# Side-chain chemistry at a minibinder interface with a LUD domain

How does a small helical protein recognize a surface where nonpolar groups lie among charges of both signs? This is the problem posed by our target, a LUD domain-containing protein from Chloroflexota. Its site is an alanine-rich helix flanked by loops bearing acidic and basic side chains. Covering nonpolar surface is generally favorable, but taking water from a charge is costly unless a partner replaces it.

Target sequence: MTPDLERLLGGEAASDATSDPPEDGRWDAPWDALGDVPARLHAAVAPRRLVIGWATVELDRAEVEVGAALAAGLGPDLPIRDDAPDDELLGARCRLLRSARGEVLLLEPSTEGRLAAALARHDEGPLVRFLFGGSDGPERARQAGLVPSASGDGPFGSERLVLGGPRWGPFLLLVAE

Starting binder sequence: MKELWIKWLEQFDLTELAVRKDFYKSNPEEAVQADVDLGASSYTGSLQEYYEAVLEVIERKLR

A model of the two together, with the target as the first chain:
Amino acid sequence: MTPDLERLLGGEAASDATSDPPEDGRWDAPWDALGDVPARLHAAVAPRRLVIGWATVELDRAEVEVGAALAAGLGPDLPIRDDAPDDELLGARCRLLRSARGEVLLLEPSTEGRLAAALARHDEGPLVRFLFGGSDGPERARQAGLVPSASGDGPFGSERLVLGGPRWGPFLLLVAE
Amino acid sequence: MKELWIKWLEQFDLTELAVRKDFYKSNPEEAVQADVDLGASSYTGSLQEYYEAVLEVIERKLR
């Protein structure tokens, strides 16, 4: 796992929000359960930004591992850590890591909810995507035949989960901003 | 032996099972020993039986 983490984060940090998942099949496998939904959602909402959510059973350990990957190739600059609000829809505590390579939101279960189910079913990893589609995002998703959830509070403000996939994810979140 | 592990593991929630799954993948012997130390000391079966039991309990709770 650890050796390929830097490649995944580098690839996703270099990709714009419209790119396909990285070719490293290790990170793709959970997303296969959603079929074409991620591509359809992205096309429908044309998000201004995409942030990867990294699911973990232990925030402090994940911060060390993901932080090292975000710092790779950046000389002495360490990732900046910001506290983030909990994600109500996933049942998660959150921590944002930022560097010149990009941003990753870390998520750890705070209640037995969707994130806990995802971690029980899958390995730790990039099981969440936050798409910043603006206030029109939910309506555009509906026009594409997708079903946004009721609104909930999340690490980047108000968000909605795209419904219809397995309850253990992976998860697509539409951020109102 | 797998059934004894299943009985022991049923007390844990999905987060605690996810931790065990992750720990086993990193260090199978220590993951099993940690549960033995917590009170599953009568169980000395194979490492693979423990892992299969973790996965089985997860499946039961996700139903």

All structures and binding outcomes here are computed, and none is an experimental measurement.

The binder meets the site with its second and fourth helices. Binder L14, A18, I58 and L62 cover the target helix from A116 to R121, while binder D22, K25 and E59 form salt bridges with target R61, D123 and R121, respectively. Each candidate is built from and compared with the current lead, initially the starting design.

## Candidate 1: A18Q

A18Q is predicted to be strongly deleterious. Binder A18, in helix 2, rests its methyl group against target L119. With glutamine, no reliable binding arrangement emerges, suggesting too little room for a longer side chain.

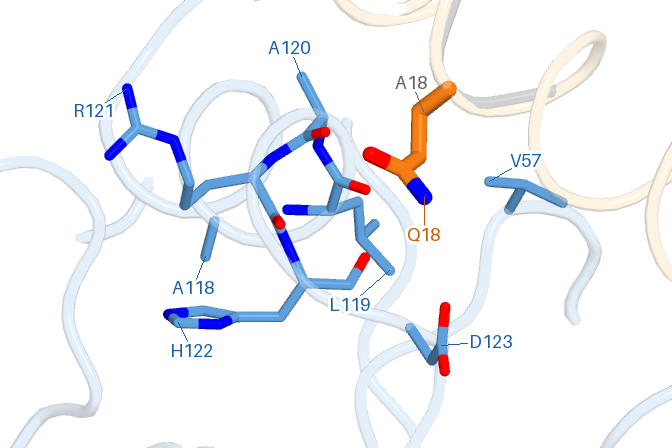
A18Q overlaid on the earlier pose near target L119 and A120, with the old side chain gray, the new one orange and target residues blue. Only one of the repeated predictions is pictured each time, with dashes for its possible hydrogen bonds; some don't hold up in repeat predictions, and the text doesn't count them.

## Candidate 2: K21P and I58F

Together, K21P and I58F are predicted to be severely deleterious. Binder K21 hydrogen-bonds to the backbone of target L119, A120 and H122, and binder I58, in helix 4, touches A120. Proline cannot donate those bonds and tends to disrupt helices, while phenylalanine adds bulk. Either could explain why this binder cannot be placed with confidence.

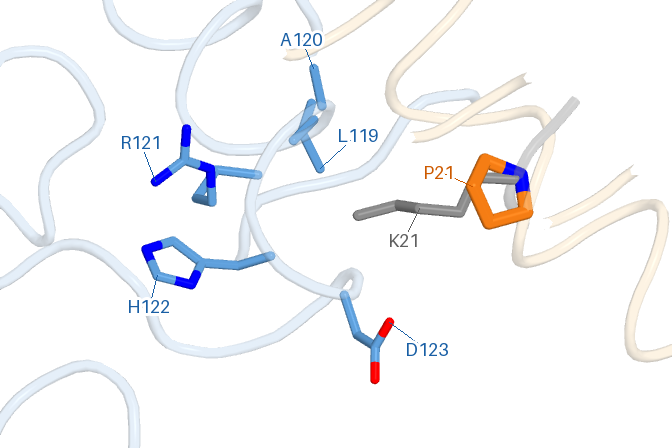
K21P overlaid on the earlier pose beside target L119, A120 and H122.

## Candidate 3: A18M

The prediction for A18M is strongly deleterious. Methionine could in principle preserve alanine's nonpolar contact with target L119, yet the complex becomes poorly defined. Since polar and nonpolar replacements fare alike, size is the likely constraint.

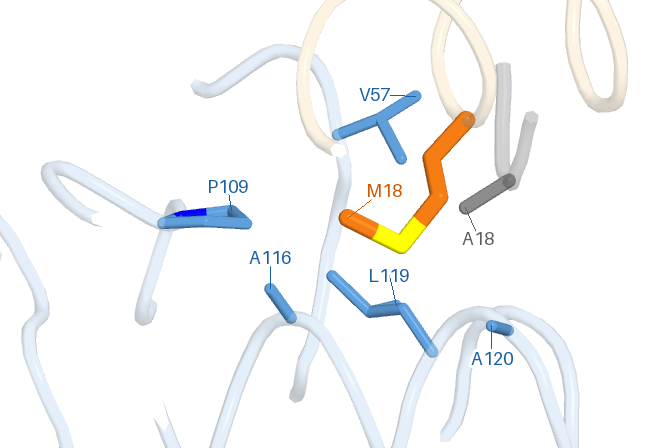
A18M among target V57, P109, A116, L119 and A120.

## Candidate 4: K25M and R63T

K25M with R63T is predicted to be neutral, and neither is kept. Binder position 25, in helix 2, loses its salt bridge to target D123, while terminal position 63 has no lasting contact before or after. Binder T15 meanwhile gains hydrogen bonds to target E112. The bridge may contribute little, or its loss may be offset.

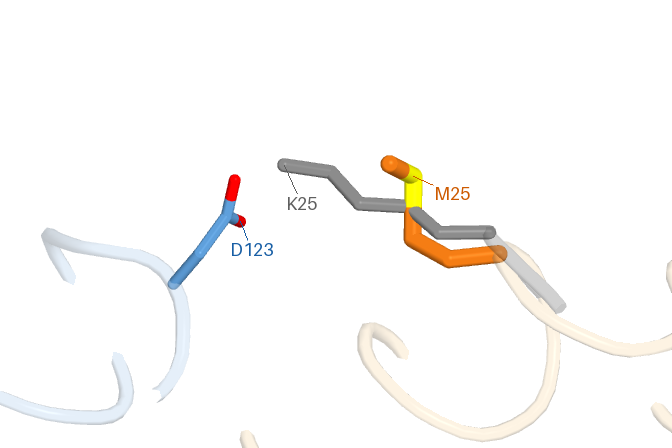
K25M beside target D123.

## Candidate 5: L14R

L14R is predicted to be highly deleterious. Binder L14, at the start of helix 2, nestles against target E112, A116, A117 and A120 and makes a backbone hydrogen bond to E112. Arginine yields no dependable complex, probably because the alanine methyl groups cannot compensate a buried charge.

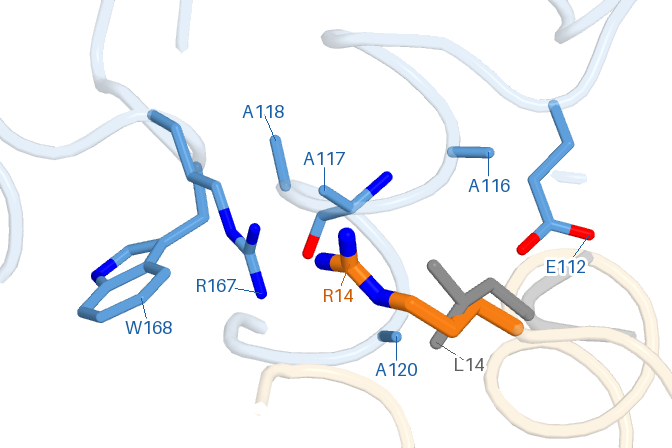
L14R overlaid on the earlier pose near target E112, A116, A117 and A120.

## Candidate 6: K25L, K61E and L62F

Combining K25L, K61E and L62F is predicted to be strongly deleterious. In the current lead, binder K25 pairs with target D123, and binder K61 grazes target R167. Binder L62, ending helix 4, lies against target A117, R121 and W168, with a backbone hydrogen bond to R167. The candidate's placement is uncertain, and the charge changes cannot be separated from the larger ring.

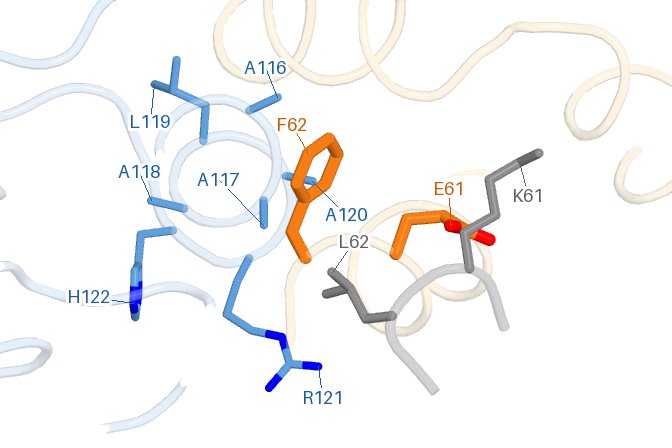
L62F and K61E overlaid on the earlier pose near target A117, A120 and R121.

## Candidate 7: K25L, I58T and L62F

The set K25L, I58T and L62F also has a strongly deleterious predicted effect, with no well-defined complex. Binder K61 is intact here, but a polar threonine replaces the isoleucine facing target A120. Suspicion falls on the two changes shared with the previous candidate, although I58T may carry its own cost.

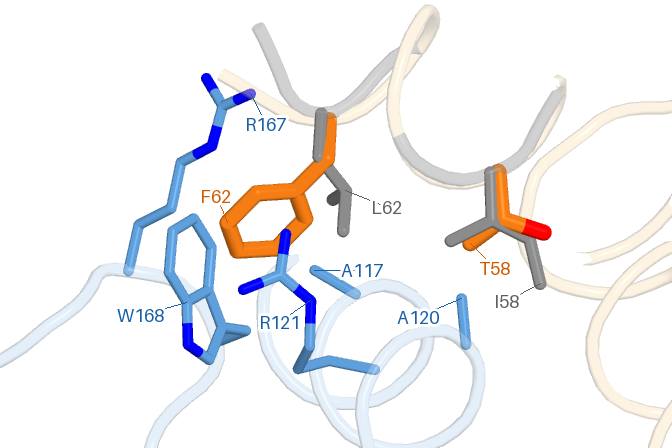
L62F and I58T overlaid on the earlier pose near target A117, A120, R121 and W168.

## Candidate 8: D13N and V19I

D13N with V19I is predicted to be beneficial, and this candidate becomes the current lead. Binder D13, in the loop before helix 2, holds a negative charge close to target E112. Asparagine keeps the contact and removes that charge. Binder I19 touches target V57, as valine does. Relief of repulsion is a plausible cause, but neither change is tested alone.

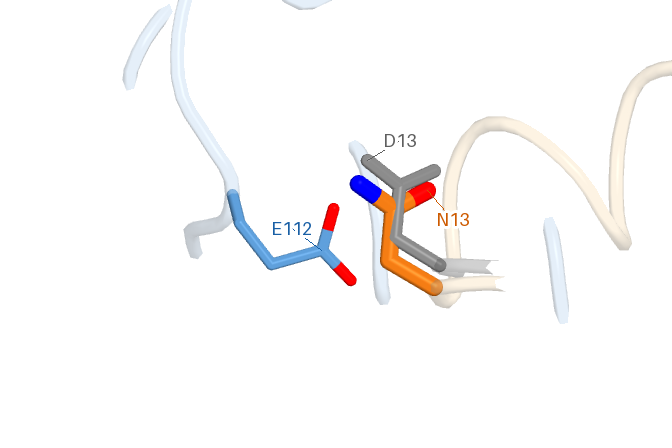
D13N beside target E112.

## Candidate 9: D22T, L62R and R63Y

D22T, L62R and R63Y are jointly predicted to be severely deleterious. Binder T22 still touches target V57 but lacks the salt bridge to target R61, and binder R62 gives up all of leucine's steady contacts. Binder Y63 gains contact with target G113, R114 and A117, including a hydrogen bond to the R114 backbone.

The disturbance spreads: binder K61 moves its backbone hydrogen bond from target R167 to R121, binder E59 loses its salt bridge, and binder L14 stops nestling against target E112. The tyrosine's gains apparently cannot repay these losses.

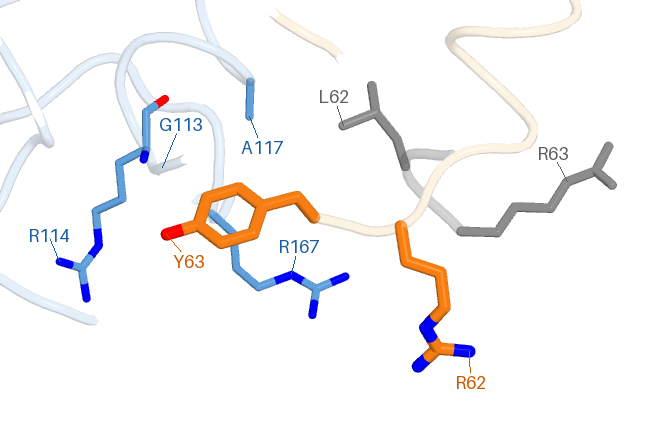
R63Y and L62R near target G113, R114, A117 and R167, with the old binder overlaid on the new pose.

## Candidate 10: E59V

E59V is predicted to be strongly deleterious. It removes the helix 4 glutamate that pairs with target R121, and the binder's position becomes uncertain. The lost bridge need not be the cause, since valine branches next to the backbone and may also destabilize the helix.

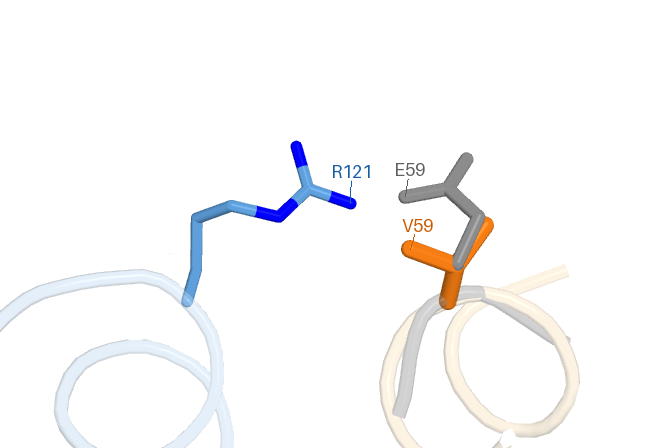
E59V overlaid on the earlier pose beside target R121.

## Candidate 11: I19K

I19K is predicted to be beneficial and joins D13N in the current lead. Both side chains contact target V57, so the contacts do not explain the gain. Lysine may supply a similar hydrocarbon surface while leaving its charged tip in water.

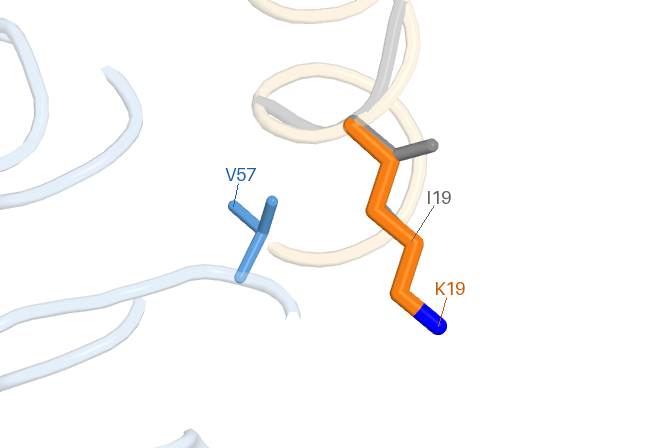
I19K beside target V57.

## Candidate 12: T15I and L62R

Pairing T15I with L62R is predicted to be highly deleterious. Binder T15, in helix 2, touches target P109 and hydrogen-bonds to E112 through both backbone and side chain. Isoleucine lacks the hydroxyl, while binder R62 brings charge to leucine's place by target A117, R121 and W168. No trustworthy arrangement results, and either change could be responsible.

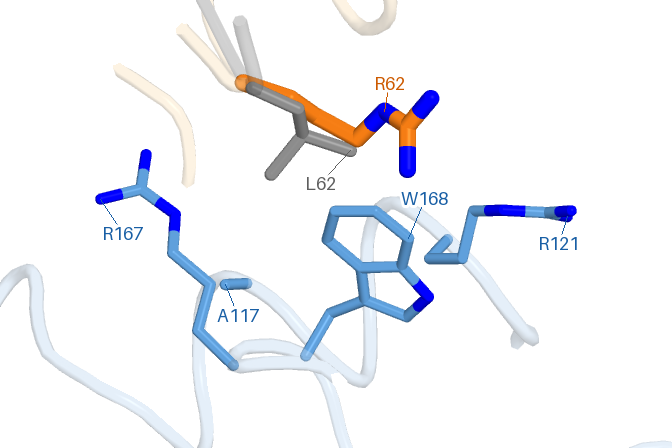
L62R near target A117, R121, R167 and W168.

## Candidate 13: L14R

Applied to the updated lead, L14R is again predicted to be strongly deleterious. Leucine's fit over target A116, A117 and A120 once more gives way to an ill-defined complex. The changes at binder positions 13 and 19 do not rescue it.

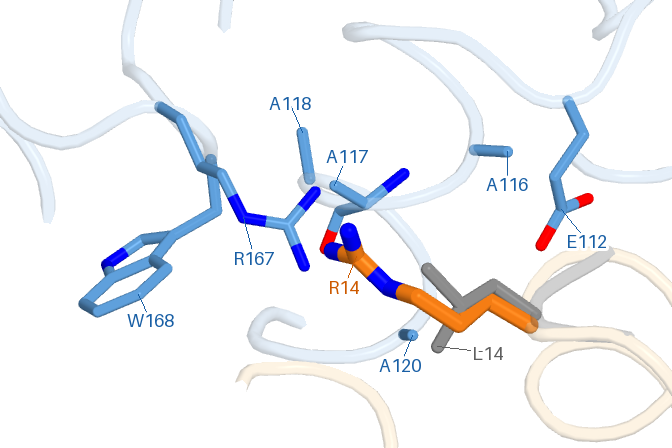
L14R overlaid on the earlier pose facing target E112, A116, A117 and A120.

## Candidate 14: L14D, K21N and I58W

The predicted effect of L14D, K21N and I58W is severely deleterious. All three original binder residues contact target A120. Aspartate brings charge to a nonpolar patch, asparagine shortens the reach toward the target backbone, and tryptophan adds bulk. With no reliable structure for the complex, their shares remain unknown.

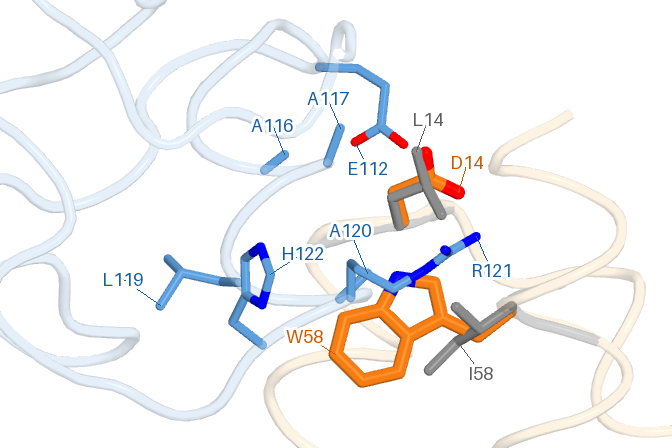
L14D and I58W overlaid on the earlier pose near target A116, A117 and A120.

## Candidate 15: D22A, S26R and E59R

D22A, S26R and E59R together are predicted to be beneficial, and all enter the current lead. In helix 2, binder D22 pairs with target R61 but also sits near the like charge of target E124. Alanine removes both interactions and only brushes target V57 and E124. Where serine has no steady contact, binder R26 forms a salt bridge with E124 and lies against target R61, despite their shared positive charge.

Binder R59 has no persistent partner, so the bridge to target R121 is dispensable in this setting. Better charge matching around target E124 may explain the gain, though no change is isolated.

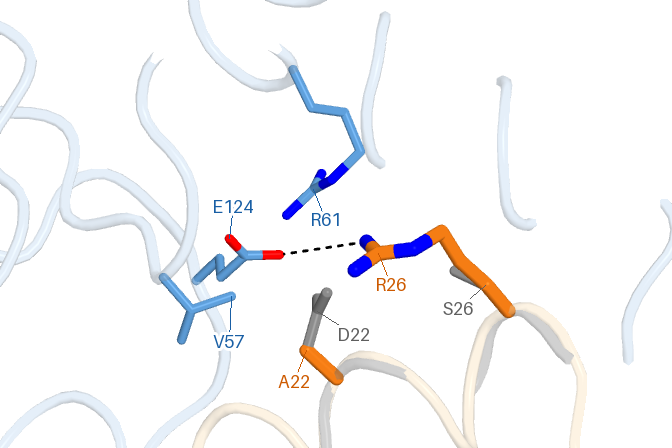
D22A and S26R near target V57, R61 and E124, with the old binder overlaid on the new pose.

## Candidate 16: L14Q

L14Q is predicted to be strongly deleterious. Glutamine keeps the backbone hydrogen bond to target E112 and still covers A116, A117 and A120, although the packing against E112 is lost. Taken with L14R, this suggests that the patch needs a nonpolar partner: even an uncharged amide is costly to withdraw from water.

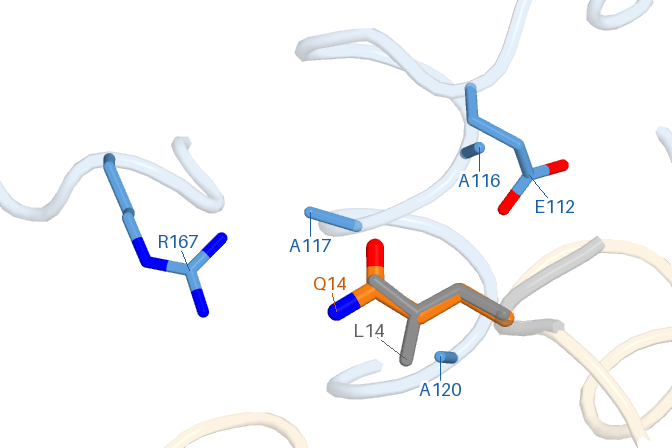
L14Q among target E112, A116, A117 and A120.

## Candidate 17: K21E

The charge reversal K21E is predicted to be highly deleterious. Lysine's hydrogen bonds to the backbone of target L119, A120 and H122 disappear, and glutamate lies against the acidic target D123. The end of a helix exposes carbonyl oxygens, which probably explains the preference for a positive donor here.

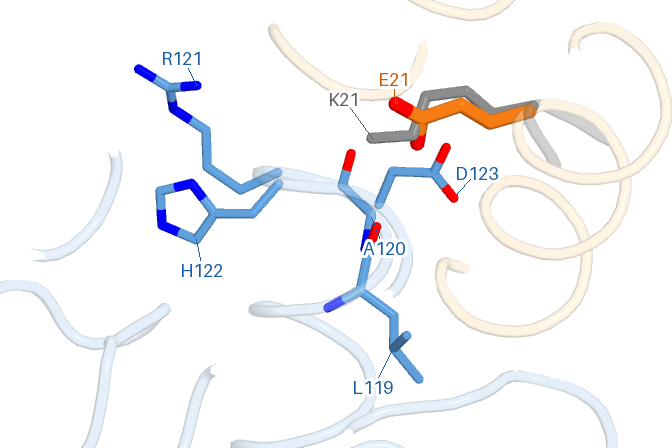
K21E near target L119, A120, H122 and D123.

## Candidate 18: I58L, K61R and L62F

I58L, K61R and L62F are predicted to be strongly deleterious as a group. Binder L58 retains contact with target A120, but the new binder arginine lacks the backbone hydrogen bond to target R167. Binder F62 also loses its bond to R167, while touching target A117, R121, W168 and now A120. Elsewhere, binder L14 loses target A116 and binder A22 settles against target E124.

Every candidate containing L62F fares poorly, hinting that the ring fits badly, but it always comes with other changes.

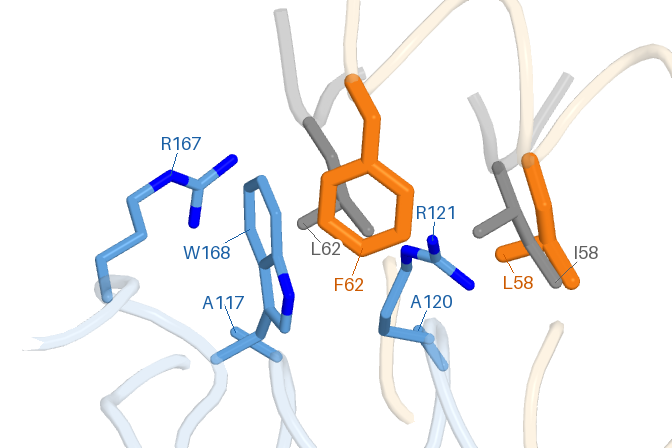
L62F and I58L near target A117, A120, R121, R167 and W168.

## Candidate 19: I58V

I58V is predicted to be neutral, so the current lead keeps isoleucine. Valine still reaches target A120, suggesting that the extra carbon contributes little.

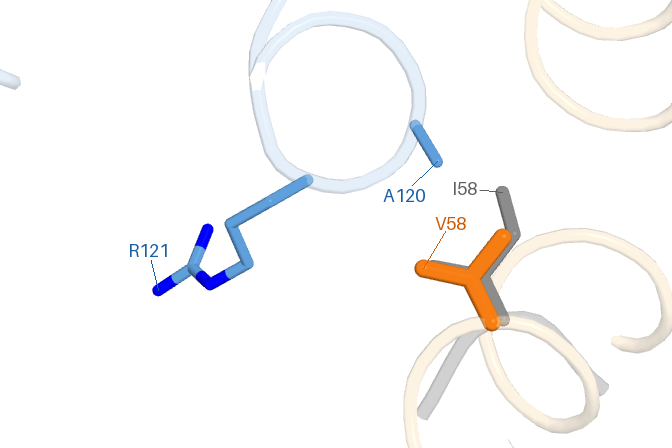
I58V beside target A120 and R121.

## The resulting design: D13N, V19K, D22A, S26R and E59R

Candidate 15 is the best overall. It is predicted to be far better than the starting design, and its interface is modelled with confidence.

Final binder sequence: MKELWIKWLEQFNLTELAKRKAFYKRNPEEAVQADVDLGASSYTGSLQEYYEAVLEVIRRKLR

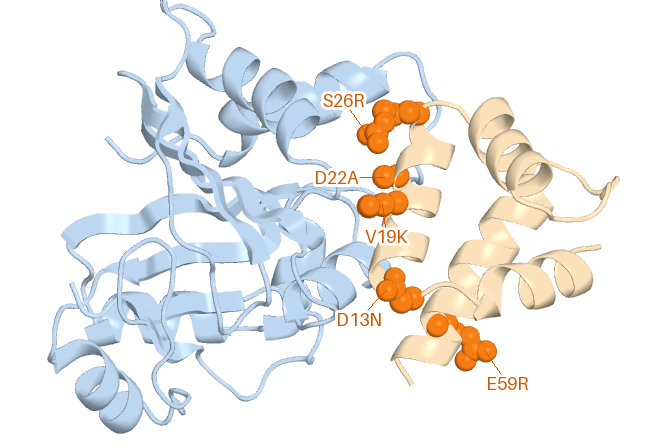
The final complex, with the target pale blue, the binder pale orange and side chains that differ from the start as orange spheres.

## What this target wants from a binder

The predictions favor a closely fitted nonpolar center: binder L14 over the target's alanines, a small A18 against target L119, and L62 beside target A117, R121 and W168. Binder position 58 accepts isoleucine or valine. Binder K21 supplies a positive hydrogen-bond donor to the end of the target helix, and binder T15 and K61 add modelled bonds to target E112 and R167.

At the rim, the predictions favor lysine at binder position 19 and, on evidence from combined changes, uncharged residues at 13 and 22 with arginine at 26. They disfavor polar or charged side chains at 14, longer ones at 18, an acid at 21 and valine at 59. Phenylalanine and arginine at 62 also look best avoided, although neither is tested alone.